# A nanobody against bacterial DNA-3-methyladenine glycosylase II

Target, bacterial DNA-3-methyladenine glycosylase II (possibly a single domain): MKDKILKFEKKEFHSICNQLFQKDRGLHSIFIKHGYPPFWSRKPNFETLVHIILEQQVSLASAKAALAKLKNKIGSVTAPKILLLSDIELRECYFSRQKTSYVRDLAKFVLSKRLLTIA

Starting binder, a 124-residue nanobody: QVQLVESGGGLVQAGGSLRLSCAASRRISSFKAMAWFRQAPGKEREFVAKILIEYAITTYGDSVKGRFTISRDKGKNTVYLQMDSLKPEDTAVYYCAATKESGTDVSPSAFAYWGQGTQVTVSS

Modelled complex:
Amino acid sequence: MKDKILKFEKKEFHSICNQLFQKDRGLHSIFIKHGYPPFWSRKPNFETLVHIILEQQVSLASAKAALAKLKNKIGSVTAPKILLLSDIELRECYFSRQKTSYVRDLAKFVLSKRLLTIA
Amino acid sequence: QVQLVESGGGLVQAGGSLRLSCAASRRISSFKAMAWFRQAPGKEREFVAKILIEYAITTYGDSVKGRFTISRDKGKNTVYLQMDSLKPEDTAVYYCAATKESGTDVSPSAFAYWGQGTQVTVSS
């Protein structure tokens, strides 16, 4: 149950962005740059948000390698699984300190709001 | 300075249930995680279950998944292990452990604080 990948609708993404503005303005600005889900070429789910965070300030190839390392470590990328990882384990997946903070804030937010799947 | 005390062990018939308790001398919110391990005679200490104290996120060993449930009560400074559908293979000394560090490592070396253990015996 807790291992399911959360998917969200455009309304839910807008709510995520608005609430992140109050908690983490850096993370909010990252997501606003990528627009809302109807304009995404990628699936609008938790893993995609993690991938967008990983793309900050590095090449797309470096971000893809970090995501691959993470998926090799935990399988599906879900909020509960992210919160199980230590600083050292995330650094081994090429997470910077700031990206680690962003991803943890995102994961805590997703768990507290219990995002719904598309009906 | 940190003490963990297990209770609730005993003798039970196969198919039965037991609930173990681990009382901490410090508030359990001071730990990142608490866990149960077990050791049968002649075997290495085996990971049973872990709970992240803040988020109540749980992890289980493959041999107990679906039968055992770890939980915590911050108000009572206690972590529990509900053991259902017990088998003779579950016979062991069960240890409570705690750590102030997060991580996925479930080896005994990942945990700094240990209880004295409580015996669980499951008769066939």

The starting binder sits against a hydrophobic patch formed by the target's helical residues P80, L83 and L84, beside a loop containing L85 and S86. From the binder's CDR2, L52 rests on target L84, Y55 on L83 and K108, and I57 on P80, L83 and L84. From its CDR3, G103 forms a backbone-to-backbone hydrogen bond with target L84, while T104 contacts L84 and hydrogen-bonds to E89.

Both chains are numbered sequentially, not by an antibody scheme. All structures and effects on binding are computed from a model of the interface, not measured.

## Trial 1: S102->R

With S102->R in CDR3, the binder outperforms the starting design in silico. Serine only grazes target L85 and S86. Arginine hydrogen-bonds to the backbone of target L83 and lies against S86 and R104. These gains apparently outweigh both the nearby positive charges of target R104 and K108 and the loss of binder T104's contact with L84. The edit is kept.

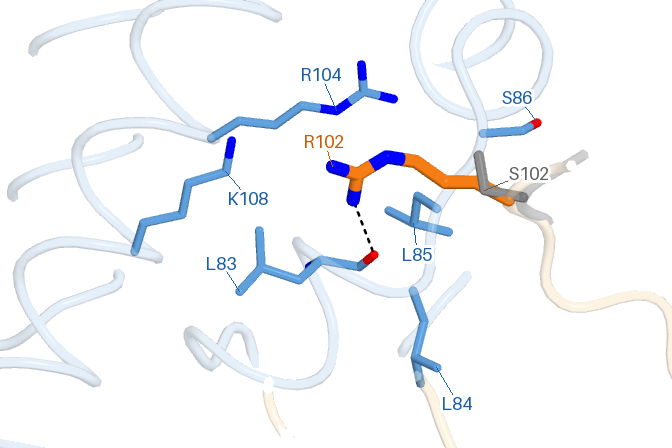
Binder S102->R near target L83, S86, R104 and K108, with the old side chain gray, the new one orange and target residues blue. Here and below, any dashes link polar atoms that lie close in one sampled model; only those that persist from model to model count as bonds in the text.

## Trial 2: T104->W

T104->W in CDR3 underperforms the best design so far by a wide margin in silico. Threonine touches target E89 and hydrogen-bonds to it through both side chain and backbone. Tryptophan is much bulkier and lacks the hydroxyl, but this variant has no reliable predicted pose, so the cause cannot be read from contacts. T104 stays.

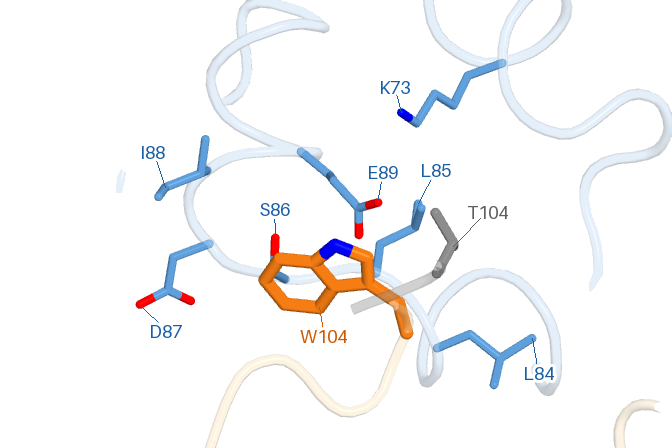
Binder T104->W, laid onto the earlier design's pose, near target K73, L84, L85 and E89.

## Trial 3: G103->S

The neighboring edit G103->S underperforms in silico. Glycine supplies the backbone hydrogen bond to target L84, whereas the serine variant cannot be placed with confidence. A polar side chain may be awkward where the backbones meet, though that is only a guess. G103 is retained.

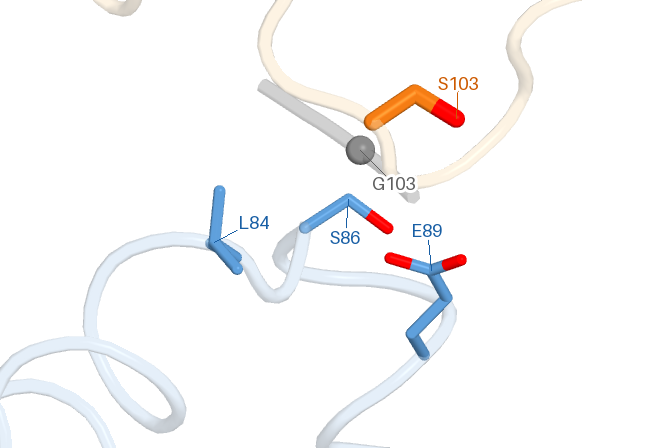
Binder G103->S beside target L84, S86 and E89.

## Trial 4: R102->Y

In silico, R102->Y underperforms the best design so far. It removes the arginine that bonds to the target's L83 backbone and contacts S86 and R104, and the tyrosine variant's pose is uncertain. A rigid ring may be less able than a flexible chain to bring a hydrogen-bond donor to that backbone. Arginine remains.

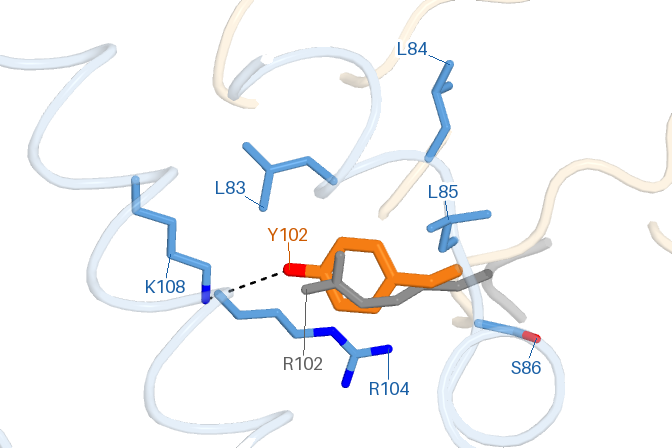
Binder R102->Y near target L83, S86, R104 and K108.

## Trial 5: T59->V

T59->V in CDR2 outperforms the best design so far in silico. Threonine hardly reaches target L84, while valine packs against it. The two residues have nearly the same shape, so the gain probably comes from presenting a methyl group instead of a hydroxyl to the leucine. V59 joins R102.

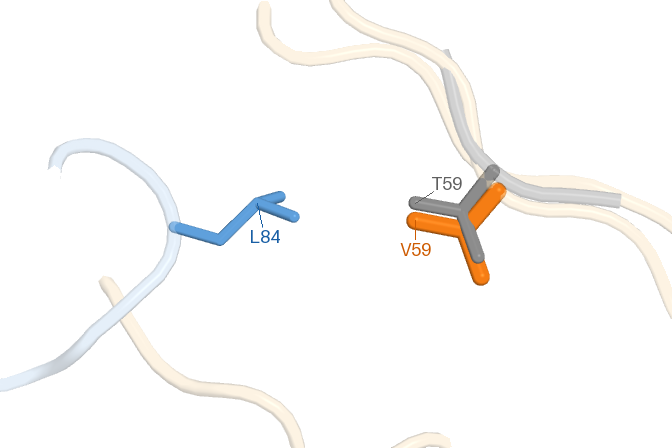
Binder T59->V next to target L84.

## Trial 6: I57->F

I57->F in CDR2 performs about as well in silico as the best design so far. Isoleucine spans target P80, L83 and L84. Phenylalanine keeps P80 and reaches D3 but leaves both leucines, and binder V59 also loses L84. The ring seems to trade one set of contacts for another without net benefit, and I57 stays.

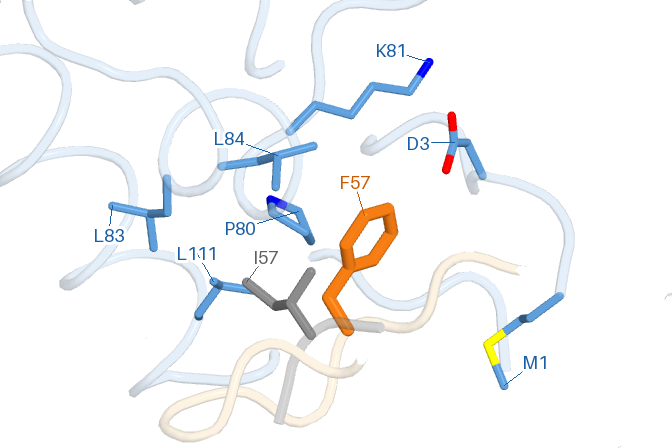
Binder I57->F among target D3, P80, L83 and L84.

## Trial 7: K50->R

K50->R, also in CDR2, underperforms in silico. Both side chains merely brush target L84, and the differences appear elsewhere: binder Y55 loses target K108, and binder I57 loses L83 and L84. The larger head group of arginine may shift how CDR2 sits while adding nothing itself. K50 is retained.

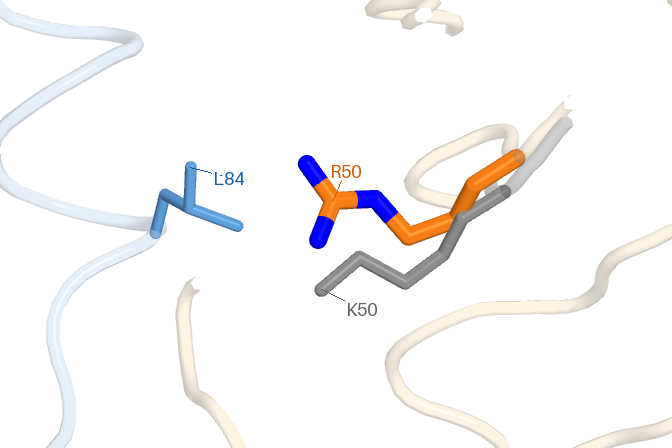
Binder K50->R near target L84.

## Trial 8: T104->W

Made on the design that now carries V59, T104->W outperforms the best design so far in silico. Threonine's contacts are confined to target E89. Tryptophan gives up the side-chain hydrogen bond, keeps the backbone one, and spreads across target K73, I74, K81, L84 and L85. Binder L52 also gains target L83. The broad ring plausibly suits this surface of aliphatic residues and lysine stems, and W104 is carried forward.

The only sequence difference from trial 2 is T59->V. The contacts do not explain the reversal, which could reflect cooperation between the positions or uncertainty in the predicted pose. Either way, one result in one background does not settle an edit's value.

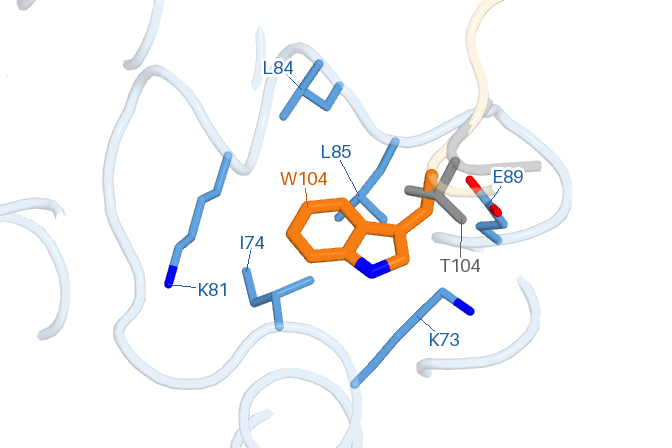
Binder T104->W with target K73, I74, K81, L84, L85 and E89.

## Trial 9: A33->L

The CDR1 edit A33->L outperforms the best design so far in silico. Alanine has no consistent contact with the target, and leucine only just reaches target L84. So light a touch does not explain the gain well, although leucine might also support the neighboring binder loops. L33 is kept.

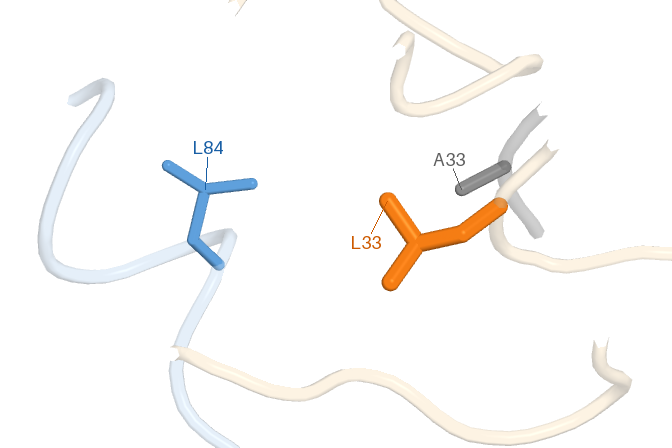
Binder A33->L near target L84.

## Trial 10: T58->E

T58->E in CDR2 leaves performance in silico essentially unchanged. In the best design so far, T58 forms a backbone-to-backbone hydrogen bond with target M1. Glutamate retains only a faint contact there, suggesting that this bond at the end of the target chain contributes little. T58 stays.

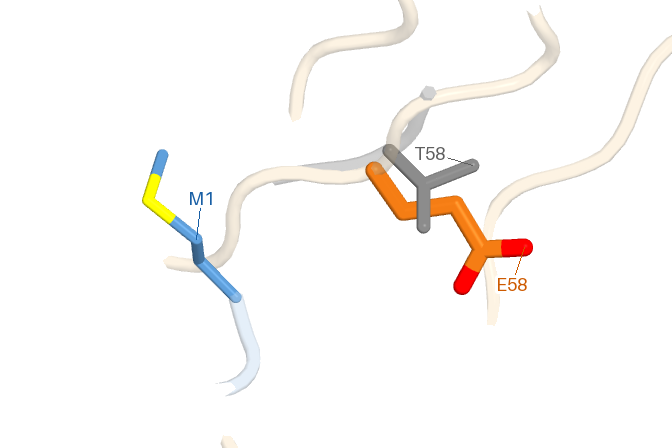
Binder T58->E beside target M1.

## Trial 11: R102->K

R102->K roughly matches the best design so far in silico. Lysine preserves the hydrogen bond to the target's L83 backbone and the contact with L85. It stops packing against target S86 and R104 and is no longer close to K108, though it remains near R104's charge. Alongside the serine and tyrosine results, this suggests that what matters is a long, flexible donor that reaches L83. R102 is retained.

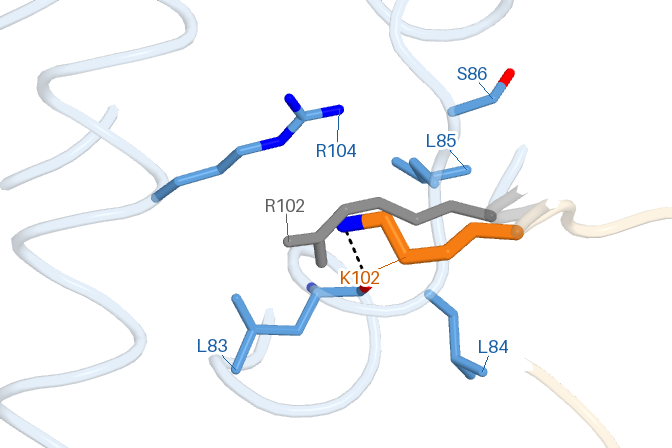
Binder R102->K near target L83, L85, S86 and R104.

## Trial 12: G103->A

G103->A makes no clear difference in silico. Alanine keeps the backbone hydrogen bond to target L84, and binder W104 adds its own backbone bond to that residue, while binder V59 loses contact with it. Glycine therefore does not seem essential. Serine was tried on an earlier design, so its poorer result cannot be pinned on the hydroxyl alone. G103 stays.

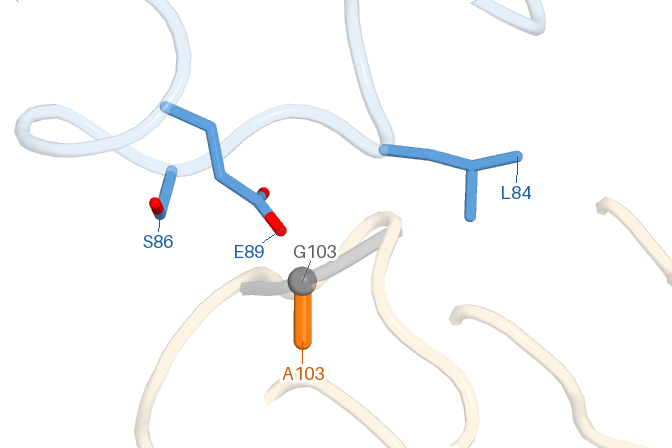
Binder G103->A beside target L84, S86 and E89.

## Trial 13: T58->A

With T58->A, the binder is about level in silico with the best design so far. The backbone bond to target M1 disappears, and alanine makes no lasting target contact. Since glutamate also gives up that bond at no evident cost, the position appears permissive. The edit is not adopted.

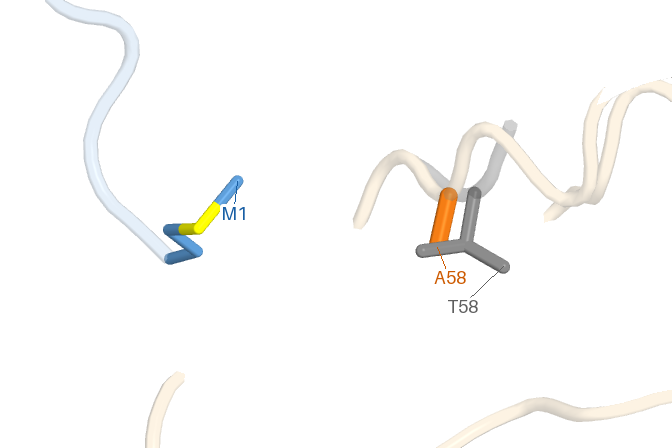
Binder T58->A near target M1.

## Trial 14: Y55->F

Y55->F in CDR2 performs on a par with the best design so far in silico. Like tyrosine, phenylalanine lies against target L83 and K108, and it also reaches L111. The ring probably does the work here, with the hydroxyl dispensable and the extra contact bringing no clear advantage. Y55 remains.

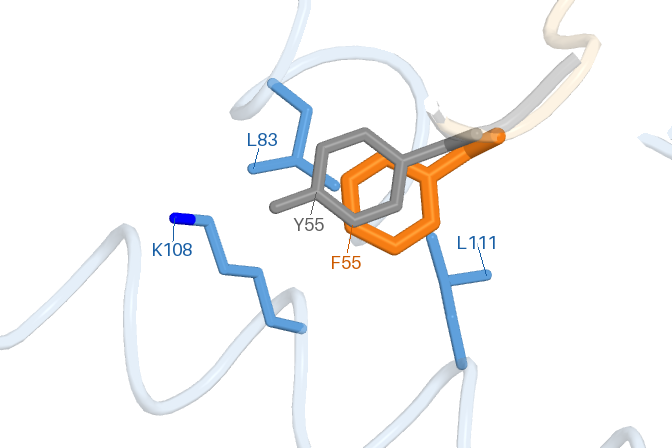
Binder Y55->F with target L83, K108 and L111.

## Trial 15: W104->V

W104->V underperforms the best design so far in silico. Valine keeps the backbone hydrogen bond to target E89 and the contact with L85, but loses K73, I74, K81 and L84. Binder V59 comes away from L84 too. Hydrophobicity alone seems insufficient in this background, where the small side chain cannot cover the surface that tryptophan does. W104 stays.

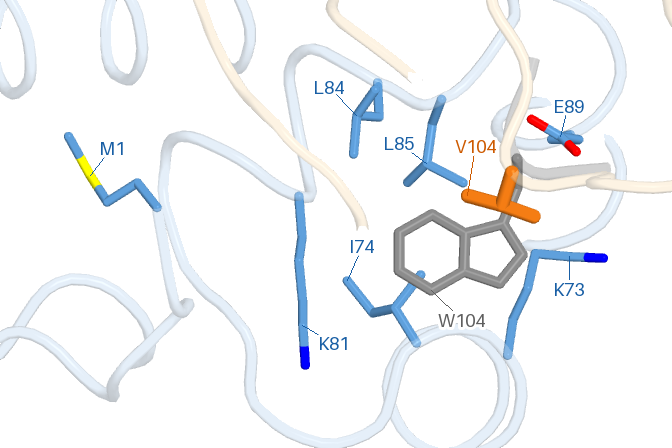
Binder W104->V with target K73, I74, K81, L84, L85 and E89.

## The final design

The best design overall combines A33->L, T59->V, S102->R and T104->W. It far outperforms the starting binder in silico, and its interface is predicted with confidence.

Final binder: QVQLVESGGGLVQAGGSLRLSCAASRRISSFKLMAWFRQAPGKEREFVAKILIEYAITVYGDSVKGRFTISRDKGKNTVYLQMDSLKPEDTAVYYCAATKERGWDVSPSAFAYWGQGTQVTVSS

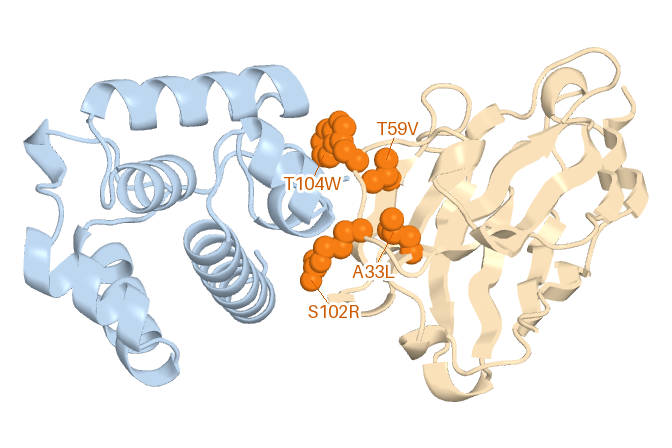
The final complex, with the target pale blue, the binder pale orange and side chains that differ from the start shown as orange spheres.

## What this target wants from a binder

The predictions favor a hydrophobic surround for target L83 and L84. Binder L52 and I57 contact both leucines, V59 adds to L84, and an aromatic ring at 55, either tyrosine or phenylalanine, covers L83 and K108. Leucine is preferred over alanine at binder position 33, for reasons that remain unclear.

In CDR3, they favor arginine or lysine at 102 to hydrogen-bond to the target's L83 backbone, despite the positive charge nearby. Glycine or alanine at 103 preserves the backbone bond to target L84. Tryptophan at 104 covers the surface formed by target K73, I74, K81, L84 and L85 while its backbone bonds to E89, though this benefit appears only with V59 present.

In the backgrounds tried, the predictions argue against arginine at binder position 50, tyrosine at 102, serine at 103 and valine at 104. Phenylalanine at 57 and glutamate or alanine at 58 are tolerated, but offer no predicted gain in binding.